User: The target is a polymerase beta nucleotidyltransferase domain-containing protein from the Bacteroidota/Chlorobiota group.

Target sequence: MTKRKSEILSAITERLVKQFSPSKIYLFGSYAWGIPTKESDIDILILLSESIEPKARRAATAYKALRDFTDFPIDILVRTSEEFVPYSKVAATLHYKIANQGIVLYEE

Starting minibinder: MLYRYFRSYLDGKDGGNYKKYKKAFYRYKKRSRRRLKKAKEDGDSPEVIKYYEKEVKDVREMFLELIEVVEEEDEEEKQ

In silico complex, binder last:
């Protein structure tokens, strides 16, 4: 992780904490468990204790909040504990890999 | 990134942004479908298959929601 990329991740994290008041934010994908390239997404999962919005709407809101971060592609998942925790215990799912190999960017 | 490309497409300001939006959408769609295909090829359980089927649906629904977010912004700017 370059120093510039780390600073951008911190700025993204701070913005998402303000937007969602999450319980946790994970970094996943090649930046967490692989070898990122210049074309690699920054992959982020935002964990909420609960939400009144549909899952798809939360993701759209996150992209809107980050619309001025234009230097690289960002992939965002926004999940509640009820949505995340059961599958985080099921091997071979992406949620399981995130829970076990993801990097925690923020925890309340 | 996707929001900015989609916004430019709706505004009609740059046909190049439509191509970027389309490419980004197909990339996300392809990735979610590839994960589902791999789970099926690996003989993963029905529970795992159901998980990835839901992720494919979630990607499609997210792109639909971006349209509504942009339309809400346009209405707010008119007020």
């Amino acid at each position: 992780m370059t120093k510039r990329k780390s600073e951008i991740l911190s700025a993204i994290t701070e913005r998402l904490v303000k937007q969602f008041s999450p319980s946790k934010i994970y970094l996943f994908g090649s930046y967490a468990w692989g070898i990122p390239t210049k074309e690699s997404d920054i992959d982020i999962l935002i964990l909420l204790s609960e939400s009144i919005e549909p899952k798809a709407r939360r993701a759209a809101t996150a992209y809107k909040a980050l619309r001025d971060f234009t230097d690289f592609p960002i992939d965002i998942l926004v999940r509640t504990s009820e949505e995340f925790v059961p599958y985080s215990k099921v091997a071979a799912t992406l949620h399981y890999k995130i829970a076990n190999q993801g990097i925690v960017l923020y925890e309340e | 990134m996707l929001y900015r490309y989609f916004r430019s497409y709706l505004d009609g300001k740059d046909g190049g942004n439509y191509k970027k939006y389309k490419k980004a959408f197909y990339r996300y769609k392809k990735r979610s479908r590839r994960r589902l295909k791999k789970a099926k090829e690996d003989g993963d359980s029905p529970e795992v298959i159901k998980y990835y089927e839901k992720e494919v649906k979630d990607v499609r629904e997210m792109f639909l929601e971006l349209i509504e977010v942009v339309e809400e912004e346009d209405e707010e700017e008119k007020q």

Every structure, gain, loss and tie here is computed rather than measured.

What happens in the first trial, changing the binder's arginine 35 to lysine and tyrosine 52 to phenylalanine?

Reply: It scores below the starting design, which remains the reference. Tyr52 hydrogen-bonds to the target's backbone at Ala92 and Leu94 and rests against Thr93, while Arg35 grazes Leu94. Neither replacement holds a steady contact, and the binder shifts. The missing hydroxyl may be responsible.

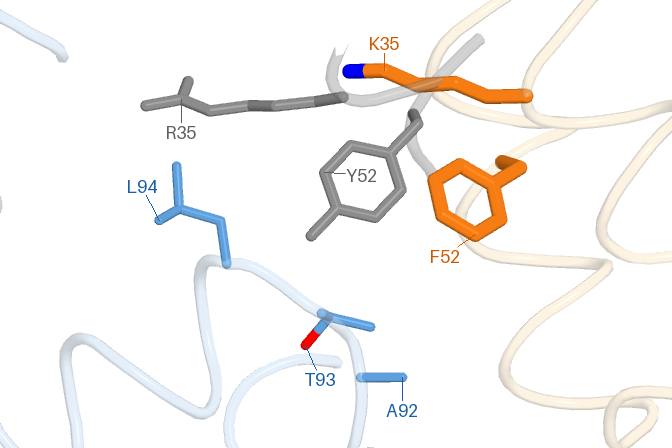
Tyrosine 52 to phenylalanine and arginine 35 to lysine, with old side chains gray, new ones orange, and target Ala92, Thr93 and Leu94 blue. These views use one predicted model apiece and draw its polar contacts as dashes; a bond that most other predictions lack is treated as absent in the text.

User: What about glutamate 61 to isoleucine with glutamate 72 to aspartate?

Reply: This also scores below the reference. Asp72 keeps the salt bridge to target Arg57, and Ile61 gives up only a faint touch on target Ala56. Some contacts fade elsewhere, but the local ones offer little explanation.

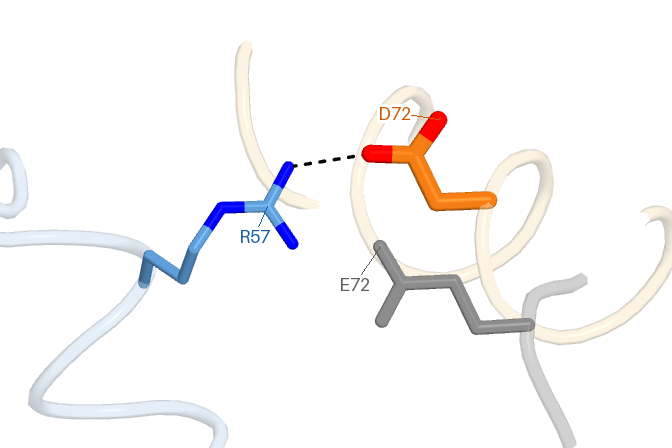
Glutamate 72 to aspartate, beside target Arg57.

User: And glutamate 47 to lysine with leucine 66 to asparagine?

Reply: The pair scores far below the reference, with no reliable placement on the target. Glu47 originally lies against target Tyr87 and Val90, and Leu66 against target Ala60. Either reversing a charge or putting a polar group on a nonpolar contact could be costly.

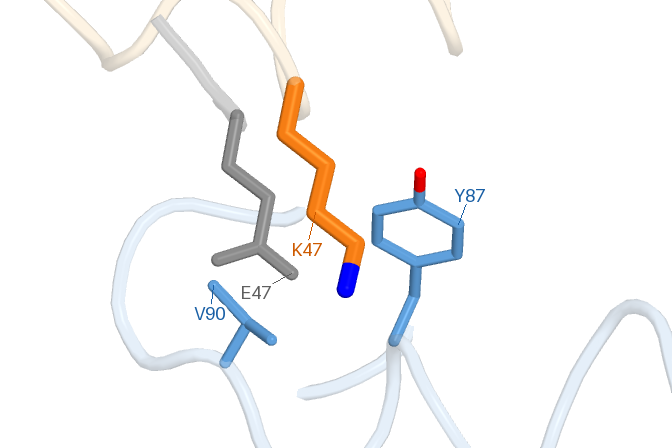
Glutamate 47 to lysine, with target Tyr87 and Val90.

User: How do tyrosine 3 to leucine and tyrosine 51 to alanine fare?

Reply: They score far below the reference, and the binding position becomes uncertain. Tyr3 normally covers target Tyr63, Lys64 and Arg67. Tyr51 nestles among target Tyr87, Thr93, Leu94 and His95, hydrogen-bonding to the last. Losing both rings probably removes too much packing.

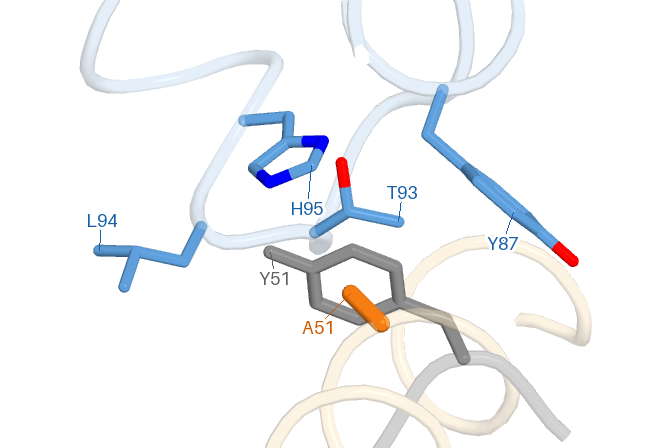
Tyrosine 51 to alanine, overlaid on the earlier pose, with target Tyr87, Thr93, Leu94 and His95.

User: What comes of tyrosine 52 to glutamate and aspartate 58 to serine?

Reply: The result scores below the reference. Glu52 keeps none of the tyrosine's contacts. Asp58 forms salt bridges with target Lys55 and Arg79, whereas the uncharged Ser58 only brushes Lys55 and Ala56. Both losses plausibly matter.

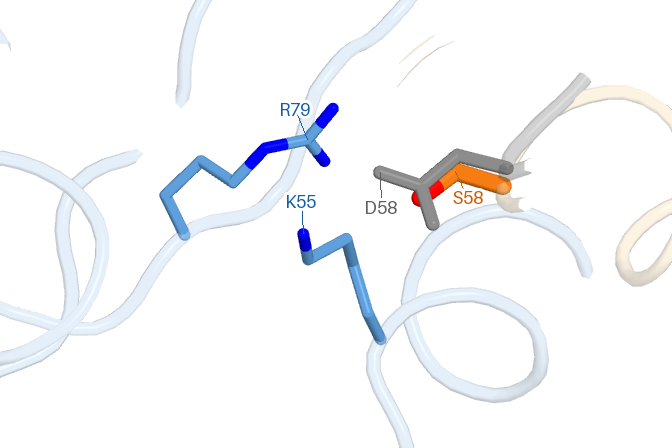
Aspartate 58 to serine, with target Lys55 and Arg79.

User: Suppose we change arginine 4 to asparagine and glutamate 65 to glutamine?

Reply: That scores above the reference and replaces it. Where Arg4 leans on target Thr70, Asn4 meets target Arg67 and hydrogen-bonds to its backbone. Gln65 stays against target Ala56 and Arg57 but gives up the salt bridge to Arg57, which therefore seems dispensable here.

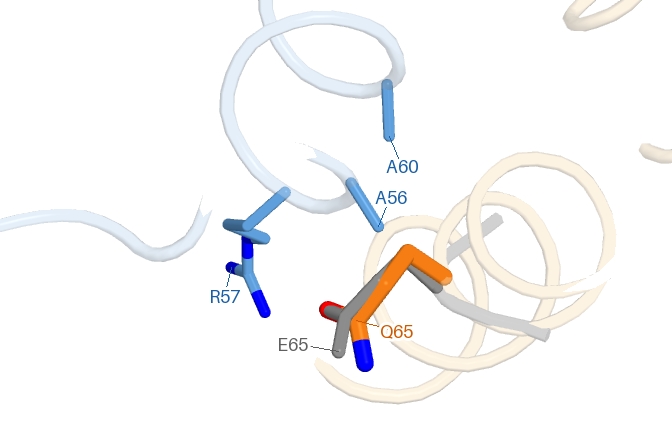
Glutamate 65 to glutamine, with target Ala56, Arg57 and Ala60.

User: What about tyrosine 28 to lysine with glutamate 72 to aspartate?

Reply: Scoring above the reference, this pair is carried forward. Tyr28, on the second helix, lies against target Asp75 and hydrogen-bonds to the backbone of target Ile74. Lys28 instead makes a salt bridge with Asp75 and a hydrogen bond with target Tyr63. Asp72 again pairs with target Arg57. A positive charge probably suits the acidic patch around Asp75, though the lysine is not tested alone.

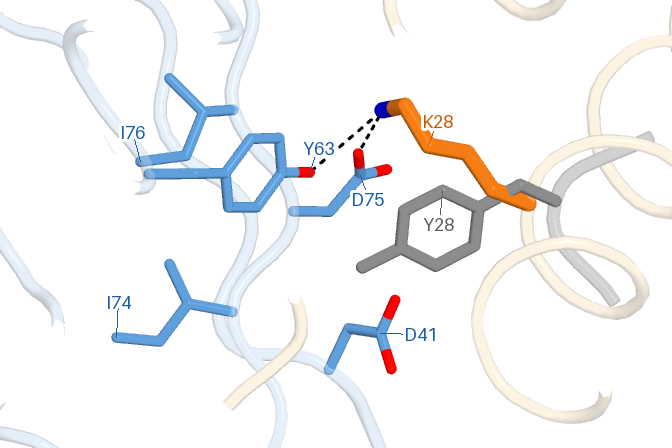
Tyrosine 28 to lysine, with target Asp41, Tyr63, Ile74, Asp75 and Ile76.

User: And glutamine 65 to arginine with leucine 66 to isoleucine?

Reply: This trial scores below the reference. Position 65 still meets target Ala56 and Arg57, and position 66 target Ala60, so the contacts give no clear reason. Arginine may be repelled by Arg57, and isoleucine's branching may suit the third helix less well.

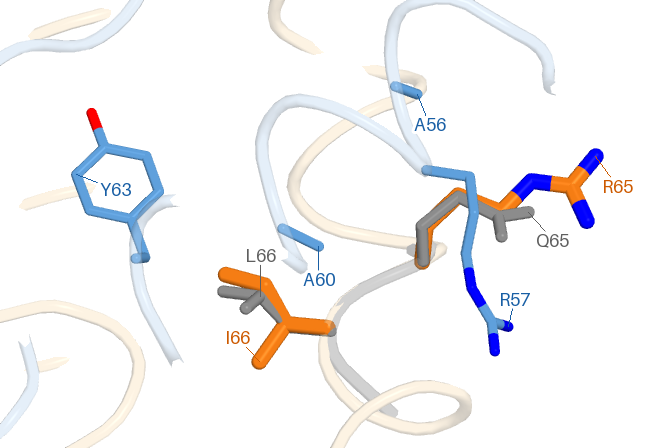
Glutamine 65 to arginine and leucine 66 to isoleucine, with target Ala56, Arg57, Ala60 and Tyr63.

User: How about aspartate 58 to isoleucine and glutamate 61 to glutamine?

Reply: Together they score far below the reference. Ile58 sits against target Lys55 and Ala56 but cannot form the salt bridges to Lys55 and Arg79. Gln61 skims Ala56 as before. As with the serine, losing the charge at 58 is a likely cause.

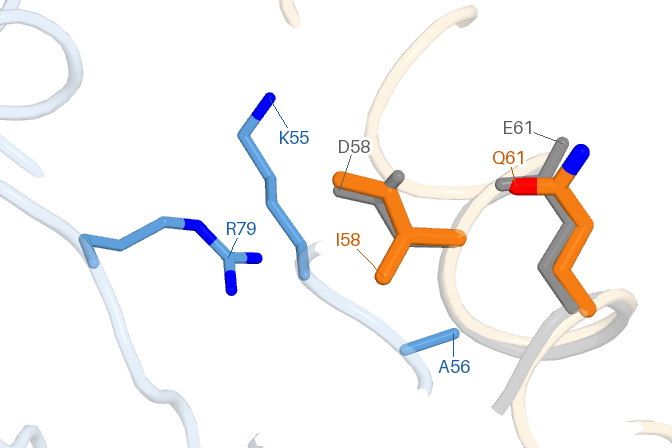
Aspartate 58 to isoleucine and glutamate 61 to glutamine, with target Lys55, Ala56 and Arg79.

User: What of leucine 10 to tyrosine, tyrosine 51 to phenylalanine and glutamine 65 to alanine?

Reply: The trio scores above the reference and takes its place. Phe51 loses the hydrogen bonds to target His95 but keeps the ring's packing, suggesting that the ring is what counts. Ala65 retains target Ala56 and releases Arg57. Position 10 has no lasting target contact either way, and the source of the gain is unclear.

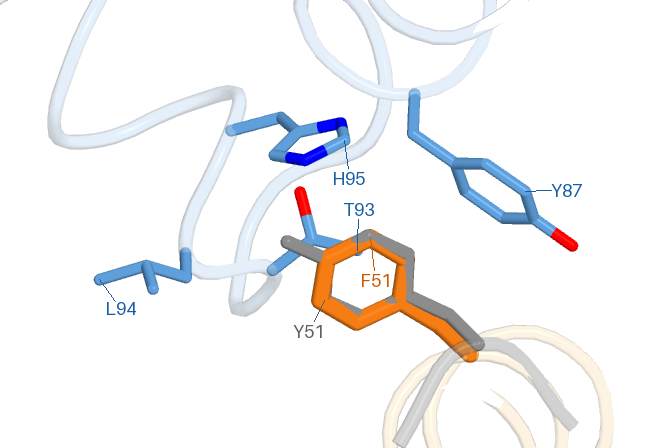
Tyrosine 51 to phenylalanine, with target Tyr87, Thr93, Leu94 and His95.

User: And arginine 27 to phenylalanine with arginine 35 to methionine?

Reply: They score level with the reference, so neither is kept. Phe27 trades a salt bridge with target Asp41 for simple packing, and Met35 rests on target Leu94 as the arginine does. Neither charge appears essential.

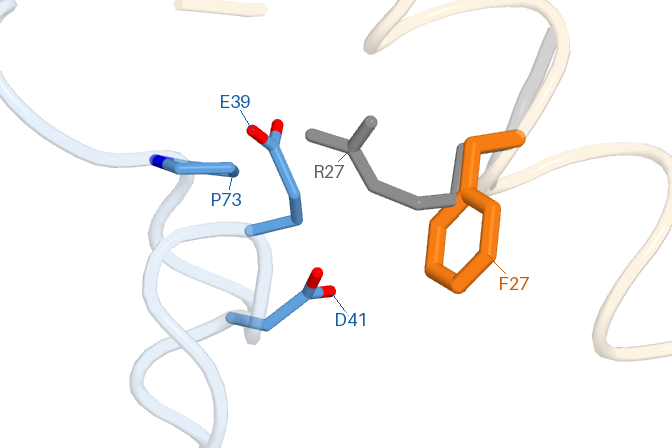
Arginine 27 to phenylalanine, with target Glu39, Asp41 and Pro73.

User: What do methionine 62 to leucine and aspartate 74 to isoleucine do?

Reply: The design scores above the reference, and both are retained. Leu62 keeps methionine's contacts with target Ala59 and Tyr63 and adds Ala60, perhaps fitting this nonpolar surface more snugly. Binder position 74 has no steady target contact before or after, but could contribute indirectly.

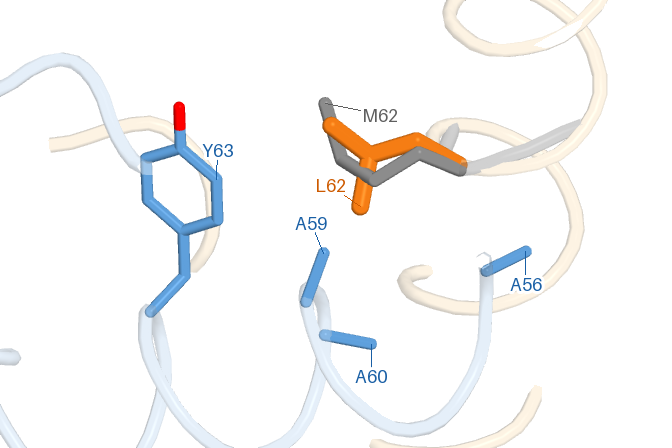
Methionine 62 to leucine, with target Ala56, Ala59, Ala60 and Tyr63.

User: How do lysine 23 to tryptophan and glutamate 61 to alanine compare?

Reply: They score about even with the reference, which stays. Trp23 abandons the salt bridge to target Glu39 and finds no stable partner, while position 61 still only grazes target Ala56. Both positions seem tolerant.

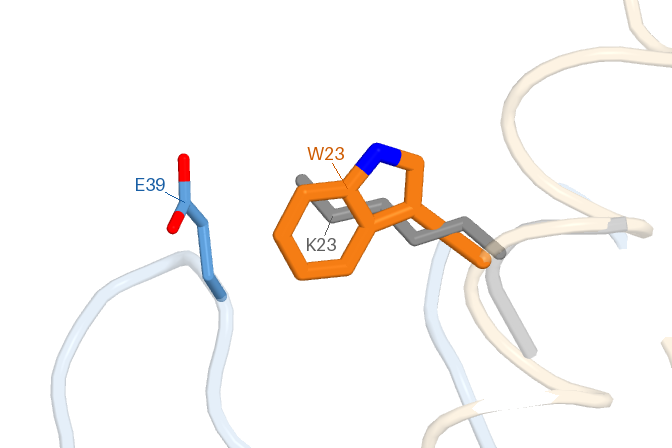
Lysine 23 to tryptophan, beside target Glu39.

User: What about phenylalanine 51 to tyrosine with glutamate 68 to lysine?

Reply: The pair scores neither above nor below the reference and is set aside. Tyr51 restores the hydrogen bonds to target His95, again suggesting that the hydroxyl is optional. Position 68 only brushes target Arg57 with either charge.

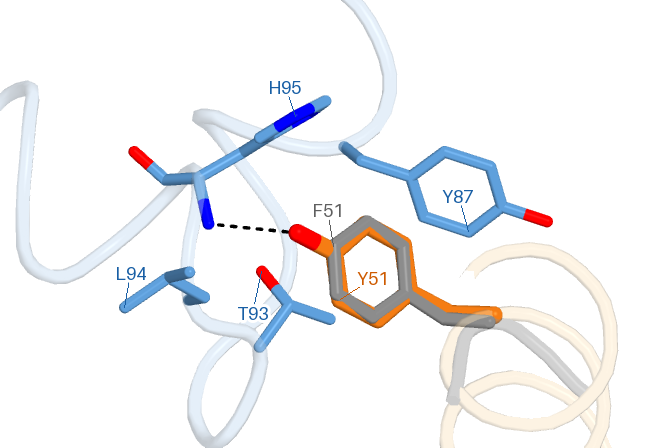
Phenylalanine 51 to tyrosine, with target Tyr87, Thr93, Leu94 and His95.

User: And lysine 54 to arginine with glutamate 61 to lysine?

Reply: This scores much the same as the reference and is not adopted. Lys54 sits close to the like-charged target Lys55, whereas Arg54, still positive, hardly reaches it. Lys61 keeps the marginal contact with target Ala56.

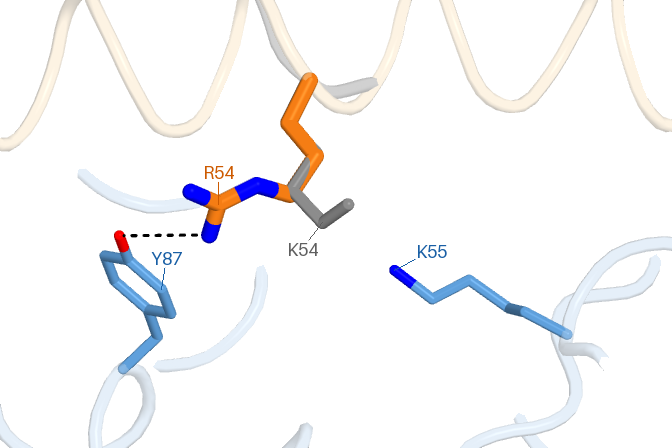
Lysine 54 to arginine, with target Lys55 and Tyr87.

User: What happens with arginine 31 to glutamate, arginine 35 to lysine and tyrosine 52 to phenylalanine?

Reply: The combination scores below the reference. Arg31 forms salt bridges with target Asp41, Asp43 and Asp75, while Glu31 brings a negative charge close to Asp41 and Asp75. Lys35 lets go of target Leu94, and Phe52 loses the backbone hydrogen bonds. Repulsion probably hurts, but the other two changes already score lower without it.

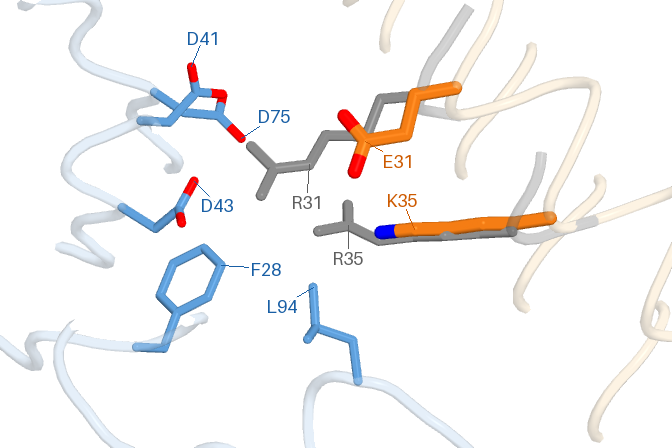
Arginine 31 to glutamate and arginine 35 to lysine, with target Phe28, Asp41, Asp43, Asp75 and Leu94.

User: And tyrosine 21 to phenylalanine with leucine 66 to tyrosine?

Reply: It scores below the reference. Position 21 moves from target Thr70 to Tyr63, and Tyr66 spreads beyond target Ala60 onto Tyr63 and Lys64. Meanwhile the binder's Met1 leaves the target loop at Thr70, Phe72 and Pro73. The bulkier side chain may disturb the fit despite touching more.

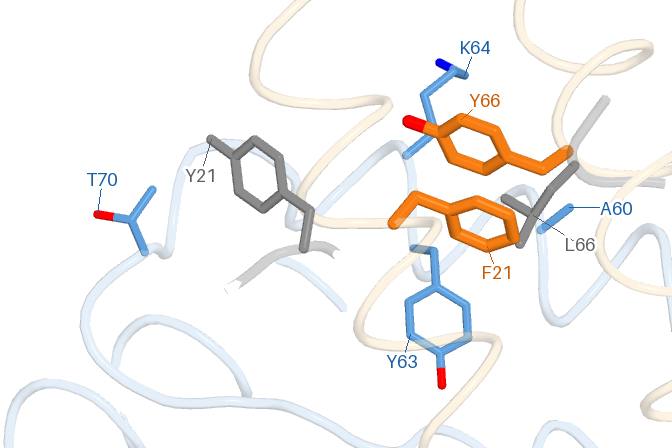
Leucine 66 to tyrosine and tyrosine 21 to phenylalanine, with target Ala60, Tyr63, Lys64 and Thr70.

User: Which design is best overall, and what does this target want?

Reply: The best is the reference established by methionine 62 to leucine and aspartate 74 to isoleucine. It also carries Asn4, Tyr10, Lys28, Phe51, Ala65 and Asp72, and scores far above the start, with a confidently predicted interface.

Final sequence: MLYNYFRSYYDGKDGGNYKKYKKAFYRKKKRSRRRLKKAKEDGDSPEVIKFYEKEVKDVRELFLALIEVVEDEIEEEKQ

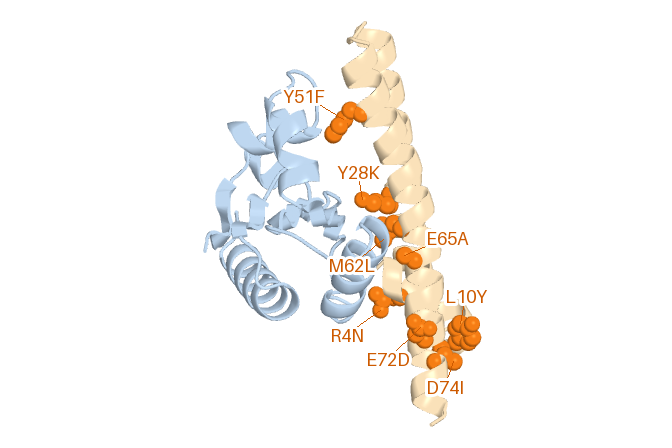
The final complex, target pale blue and binder pale orange, with side chains changed from the start as orange spheres.

Since changes come in groups, each position's role is an inference. The predictions favor complementary charges: Lys28 and Arg31 facing the target's Asp41, Asp43 and Asp75 patch, and Asp58 facing its Lys55 and Arg79. Around target Tyr87 and Ala92 to His95, they favor an aromatic ring at binder position 51 and tyrosine, with its backbone hydrogen bonds, at 52.

Along the target helix bearing Ala56, Ala60 and Tyr63, they favor leucines at binder positions 62 and 66 and an uncharged residue at 65. At the binder's N-terminal end, the best design holds target Arg67 with Tyr3 and Asn4. Binder positions 23, 27, 61 and 68 look more forgiving.

The predictions argue against an acid at 31, an uncharged residue at 58, arginine at 65, stripping the rings from 3 and 51 together, and replacing Tyr52 or Leu66.